Sequence variants of a minibinder against the protease Prp

A methionine sits between a glutamine and a phenylalanine on one helix of Prp, the ribosomal processing cysteine protease from Thermoactinomycetaceae. Its side chain is long, nonpolar and unusually pliable, and it belongs to a largely helical surface, bordered by loops, that served as the site for a 72-residue minibinder. All the structures and binding effects described here were predicted by computer, and none was measured.

Target sequence: MIQVRVKRDGQNRVKRVLITGHADYGEYGKDIVCAAVSGISIGMVNAIEQMFGVQVHRDDDGDGKIDCFLPDQVKDPDTREKIGLLLEAMVVSLENVAEAYSSYVRISDWKS

Starting binder sequence: NEEEMLEFIEKSTAKTLEAGPDLEKMRKVADDFAKESEKFAKENPNEKYEKVMRGMYLAMRIIVAKSEKKNQ

Computed backbone of the complex, before any changes:
């Protein structure tokens, strides 16, 4: 199962999105659920980084996870709002995949 | 079928990454995706595929909207 864990701040704004696991819907490397989640998340991260010139993902340490966040180094409130909205949009897009494949993708709040 | 859906997803992802936040390129990618996904849906009727394609299209349109706001 793919786990999409969303961390929000005290104003309910998305601060971090952590995507881990495997759908196990199809064969490894040929799994449409994994491909859809990766396409949306990587596409959005790439767009944010090129648009604002900042890194919003943590390097993959070989786990195959996608870990993205709003960096504290970004101080401009307008830029922070735009990145936050794009991270929220990524979550909404992933909810469409989770709705279609609810046994293989779960979106949840970060509790720990 | 699922193999065709996988190929469609991967091709669309590659085009999205190539375009990035470039407004004109991403608008073209989104417009082409809308046409290609409609054709794909007619050839491969599947409610789950349609939801996935809707999610991908939404992501493309949001990138376009934010690029327009930044540039204009």
């Amino acid at each position: 199962m793919i786990q999409v864990r969303v961390k929000r701040d005290g104003q309910n704004r998305v601060k971090r999105v952590l995507i881990t696991g495997h759908a196990d819907y199809g064969e490894y490397g040929k799994d449409i659920v994994c491909a859809a989640v990766s396409g949306i998340s990587i596409g959005m991260v790439n767009a944010i980084e090129q648009m604002f010139g900042v890194q919003v993902h943590r390097d993959d340490d070989g786990d195959g996870k996608i870990d993205c966040f709003l960096p504290d180094q970004v101080k401009d409130p307008d830029t922070r709002e735009k990145i936050g909205l794009l991270l929220e949009a990524m979550v909404v897009s992933l909810e469409n995949v989770a709705e279609a494949y609810s046994s293989y993708v779960r979106i949840s709040d970060w509790k720990s | 079928n699922e193999e065709e859906m996988l190929e469609f997803i991967e091709k669309s992802t590659a085009k999205t990454l190539e375009a990035g936040p470039d407004l004109e390129k991403m608008r073209k990618v989104a417009d082409d995706f809308a046409k290609e996904s409609e054709k794909f849906a007619k050839e491969n009727p599947n409610e789950k595929y349609e939801k996935v394609m809707r999610g991908m299209y939404l992501a493309m349109r949001i990138i376009v909207a934010k690029s327009e706001k930044k540039n204009q």

Each candidate carried one mutation in the binder and was compared with the running best, which at first was the starting design. A mutation was carried forward only when its candidate ranked higher. The starting design could not be placed reliably on the target, so it offered no trustworthy contacts to reason from.

M56S, in the binder's third helix, was predicted to be deleterious. The mutation exchanged a long hydrophobic side chain for a short polar one that is less at home in a helix. A loss of nonpolar surface or of helical stability could have been responsible, but neither version had a dependable position on the target, so contacts could not settle the matter.

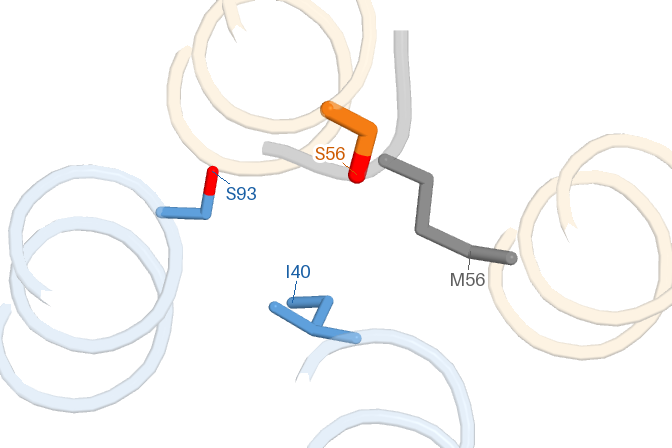
Close-up of M56S with target residues I40 and S93, showing the old side chain in gray, the new one in orange and the target's residues in blue. The close-ups each come from a single predicted structure, whose polar contacts are dashed; only those that persist from model to model count as bonds in the text.

With K48E, also in the third helix, predicted affinity decreased. Replacing lysine with glutamate reversed the charge, which can turn nearby attractions into repulsions. The binding geometry remained uncertain, however, and no particular charge pair could be blamed.

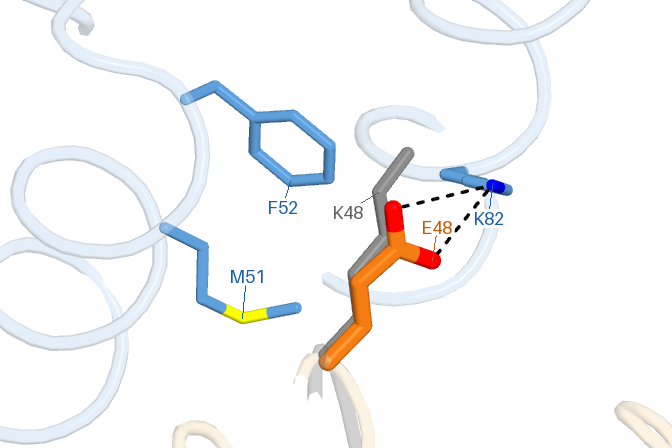
K48E beside target residues M51, F52 and K82, with the old binder superimposed on the new pose.

P21W changed a loop of the binder, and the candidate was predicted to bind more weakly. Proline is compact and restrains the backbone, whereas tryptophan has the largest side chain of all and needs considerable room. Bulk may have been the difficulty, although there was no reliable complex in which to check. Proline stayed in the running best.

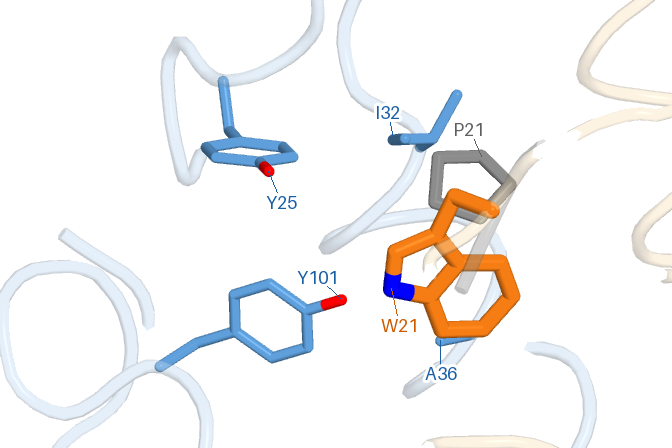
P21W with target residues Y25, I32, A36 and Y101, the old binder overlaid on the new pose.

E2L, at the beginning of the first helix, was disfavored by the calculation. Acidic residues often suit the first turn of a helix, where they complement the partial positive charge of the backbone, and leucine gave up that property. This reading rests on general chemistry, since the binder's placement was unresolved with either residue.

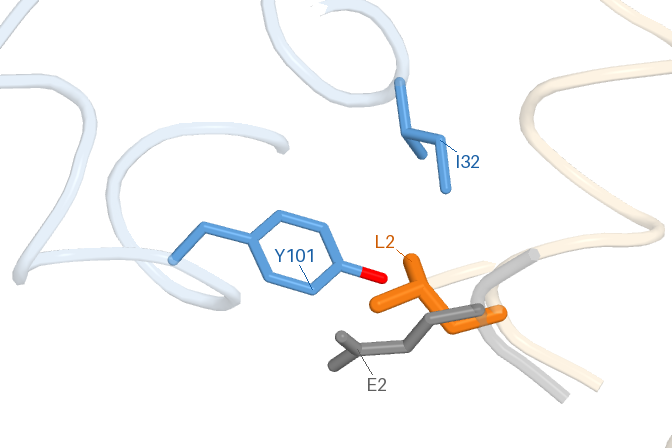
E2L and target residues I32 and Y101, with the old binder aligned to the new pose.

I9L, further along the first helix, was predicted to destabilize the complex. Isoleucine and leucine have the same atoms and differ in where the side chain branches, so even a change of shape alone registered in the ranking. Neither model was certain enough to show why.

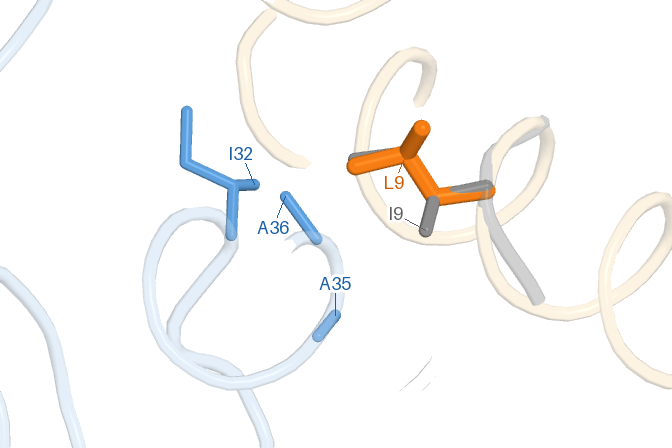
The I9L mutation with target residues I32, A35 and A36.

K48V returned to the third helix and lowered the predicted affinity. Valine removed the charge and introduced a short, branched side chain, again without yielding a credible binding mode. Since glutamate had also fared worse here, the positive charge or the long reach of lysine may have been useful.

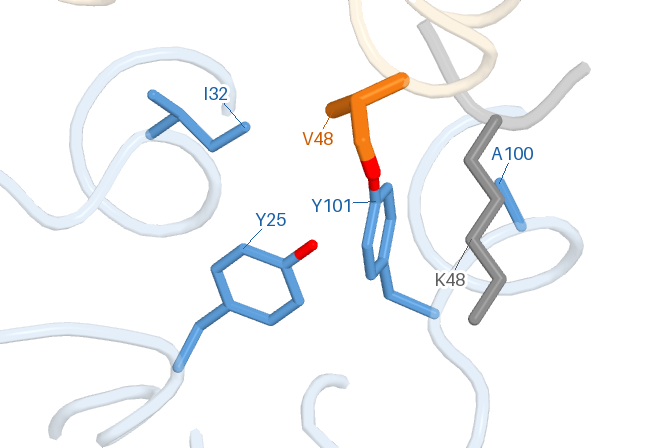
K48V shown with target residues Y25, I32, A100 and Y101.

The calculation disfavored L17R, in the first helix. Arginine put a long, charged side chain in place of a hydrophobic one, which is generally costly wherever a position has to be shielded from water. No contacts could be assigned with confidence, and the starting design remained the running best.

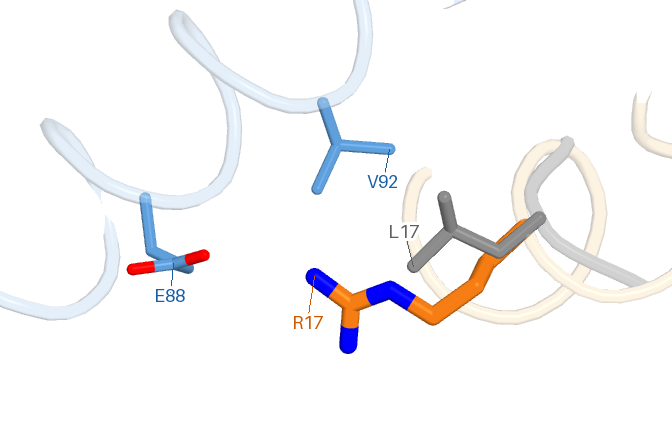
L17R with target residues E88 and V92, after superposition of the old binder on the new pose.

E2D shortened an acidic side chain in the first helix by one methylene group, and the candidate was predicted to bind far more tightly. Where the glutamate version had no settled position, this one adopted a well-defined pose. Binder D2 formed a hydrogen bond to target Y25 and rested against both Y25 and I32. Aspartate kept the charge that leucine had removed while holding it closer to the backbone than glutamate did, which plausibly suited both the tyrosine and the start of the helix. E2D was carried forward.

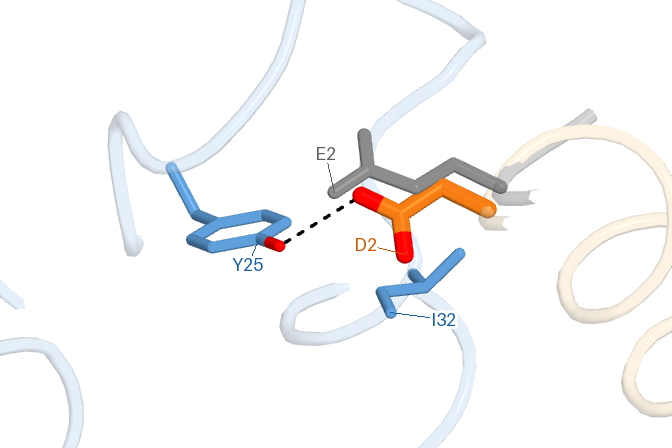
Close-up of E2D with target residues Y25 and I32.

P21A, made in the binder's loop on the E2D background, increased the predicted affinity. Proline had lain against target Q50 and M51. Alanine preserved those contacts and added a backbone hydrogen bond to Q50, while in the third helix binder A59 gained a backbone hydrogen bond to target S93. Removing the proline ring may have let the loop settle more closely without adding bulk. The running best now carried E2D+P21A.

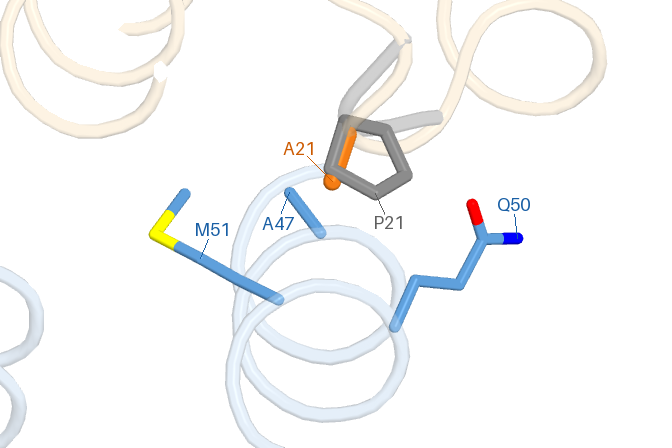
P21A alongside target residues A47, Q50 and M51.

L17K, in the first helix, was predicted to weaken binding. Leucine had nestled against target I42 and N46 and made a backbone hydrogen bond to N46. Lysine retained that bond but lost the packing, and elsewhere the hydrogen bond from binder R54 to target N96 disappeared. Taken with the earlier arginine result, this suggested that the patch around target I42 prefers a nonpolar partner to a long cationic one. Leucine was retained.

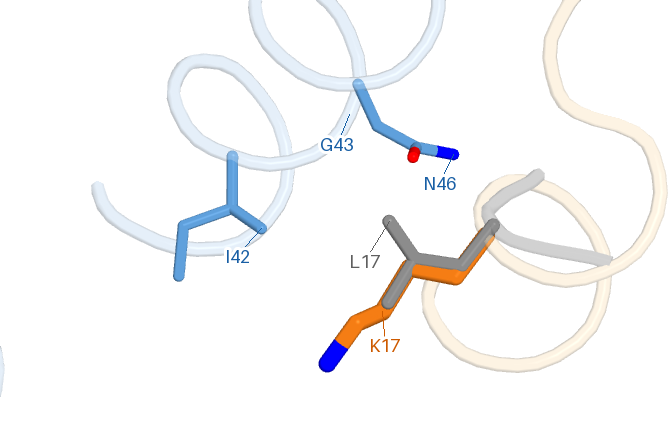
L17K with target residues I42, G43 and N46.

A21L enlarged the loop residue, and predicted affinity fell sharply. Alanine had touched target Q50 and M51 and hydrogen-bonded to Q50 through the backbone, but with leucine the binder as a whole could no longer be placed reliably. Alanine had outranked proline, whereas leucine and tryptophan each ranked below the residue they replaced, so limited room at this position was a reasonable inference. A nearby methionine on the target did not mean that a larger hydrophobic group would fit. Alanine stayed.

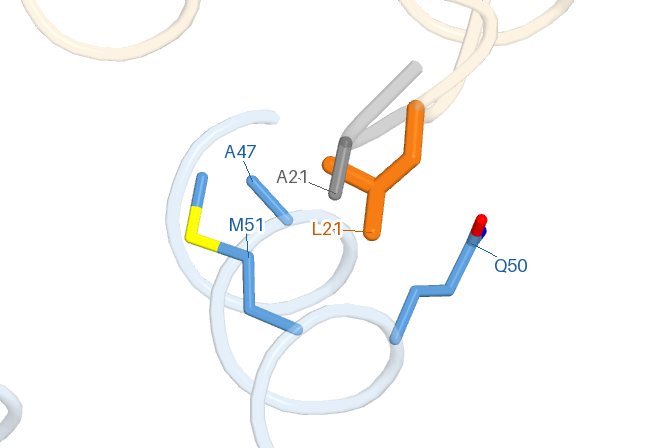
The A21L mutation with target residues A47, Q50 and M51.

M5F, in the first helix, was predicted to be strongly deleterious. Methionine had leaned on target I32, and the phenylalanine candidate lost its defined binding mode altogether. Both residues are hydrophobic, but methionine can bend around a branched neighbor, whereas a rigid aromatic ring needs a space of matching shape. That difference may explain the result, and the mutation was dropped.

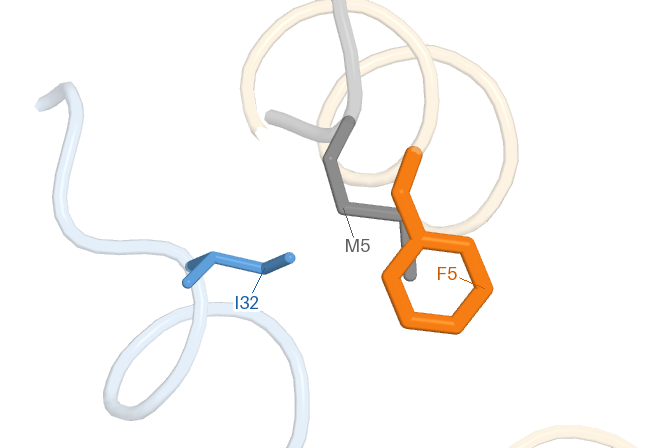
Close-up of M5F with target residue I32.

K70M, near the end of the third helix, was predicted to stabilize the complex. Lysine had contacted target M51 and donated a hydrogen bond to its backbone. Methionine gave up these interactions and lay against target F52 instead, while binder I63 picked up a contact with target M51. Nonpolar packing in this patch appeared to be worth more than a hydrogen bond from a charged group, which must shed water to approach. The running best became E2D+P21A+K70M.

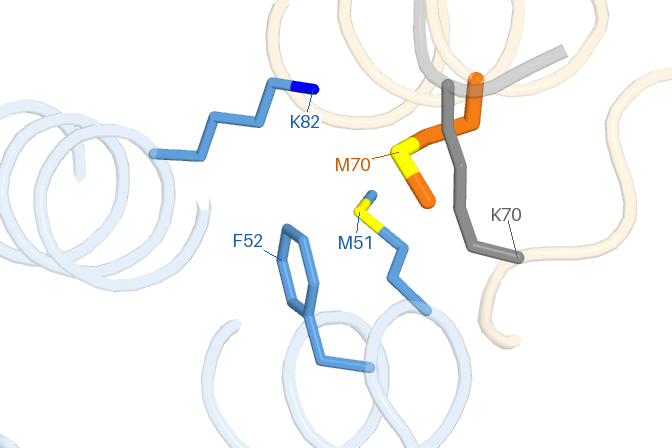
K70M shown with target residues M51, F52 and K82.

K69D, at the adjacent position, was predicted to be neutral. Neither lysine nor aspartate made a persistent contact with the target, which probably explains why even a charge reversal mattered so little. Successive residues in a helix point about 100 degrees apart, so one can engage the target while its neighbor does not. The mutation was not kept.

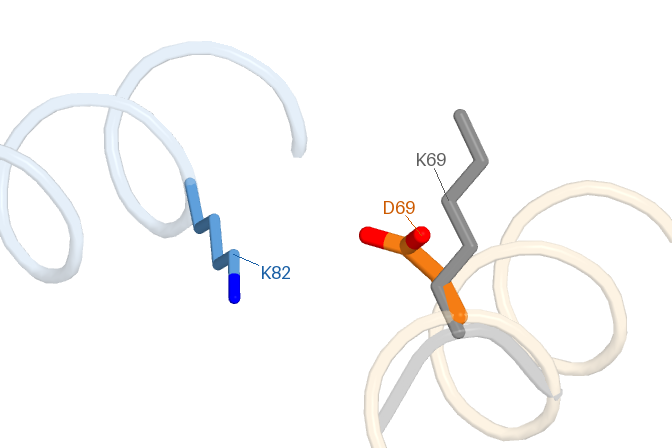
K69D and target residue K82.

L6F, in the first helix, left predicted affinity essentially unchanged. Leucine had touched target K30 and I32, and the larger ring kept both while also reaching G29, D31 and A35. The broader footprint brought no clear benefit, and the contacts alone did not explain why. Touching more of the target need not improve a design, and leucine remained in the running best.

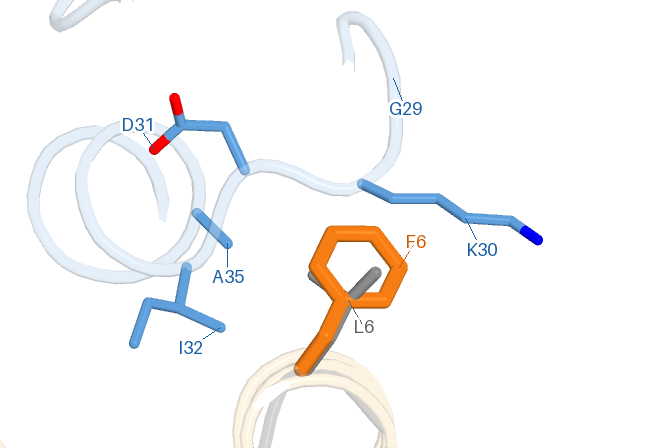
L6F with target residues G29, K30, D31, I32 and A35.

K66V, in the third helix, was favored by the calculation. Lysine had lain against target M51 and L86, and valine maintained those contacts while adding one with target K82. Binder M70, a helical turn away, now reached target M51 and K82 as well, although binder I63 lost its contact with M51. A compact nonpolar side chain probably matched the methionine and leucine better, and removing a positive charge may have eased the approach to target K82. The mutation was carried forward.

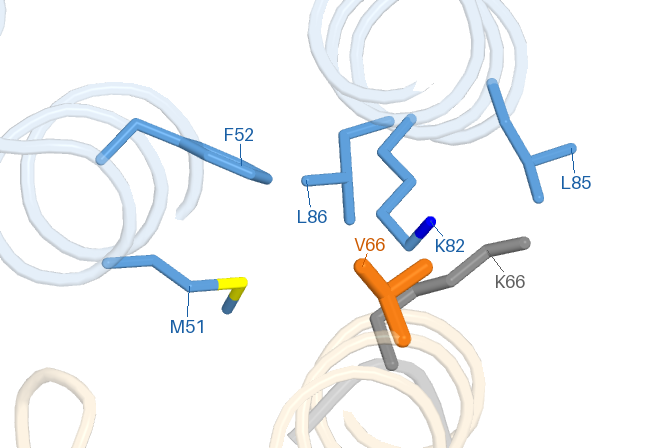
K66V among target residues M51, F52, K82, L85 and L86.

The best design overall was E2D+P21A+K66V+K70M. It was predicted to bind far more tightly than the starting design, and its interface was modelled with confidence.

Final binder sequence: NDEEMLEFIEKSTAKTLEAGADLEKMRKVADDFAKESEKFAKENPNEKYEKVMRGMYLAMRIIVAVSEKMNQ

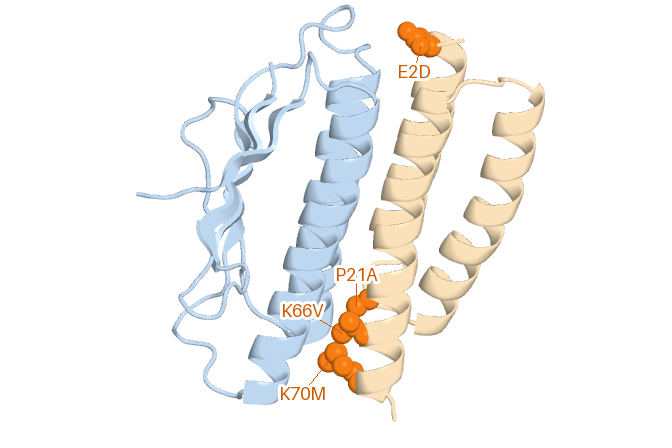
The whole final complex, with the target in pale blue, the binder in pale orange and the side chains that differ from the start as orange spheres.

Taken together, the predictions favored a binder that engaged Prp through its first and third helices, with a largely nonpolar face supported by polar contacts. On the first helix, they favored a short acidic residue at position 2, hydrogen-bonded to target Y25. Binder M5, L6 and I9 gathered around target I32, where shape appeared to matter as much as hydrophobicity: methionine was preferred to phenylalanine at position 5 and isoleucine to leucine at position 9, while position 6 accepted either leucine or phenylalanine. Further along, binder T13 covered target G39, and a nonpolar leucine at position 17 met target I42 and N46. In the loop, a small alanine at position 21 best suited target Q50 and M51.

On the third helix of the final model, binder K48 lay against target A100 and Y101, and binder M56 against target I40, which may explain why the replacements tried at those positions were disfavored. Binder K51 and R54 formed salt bridges with target E99, and binder G55 and A59 made backbone hydrogen bonds to target S93. Binder V52, L58, I62 and I63 supplied nonpolar contacts with a surface that included target V97, V92, A89 and M44. Apart from K48 and M56, these residues were never varied, so their roles rest on the modelled structure alone. At the end of the helix, the calculation preferred valine at position 66 and methionine at position 70, facing the patch formed by target M51, F52, K82 and L86.

The predictions argued against long, positively charged side chains at binder positions 17, 66 and 70, bulky residues at position 21, an aromatic ring at position 5 and a small polar residue at position 56. They favored nonpolar side chains sized to the available space, with an aspartate at target Y25 and a small loop residue at target Q50.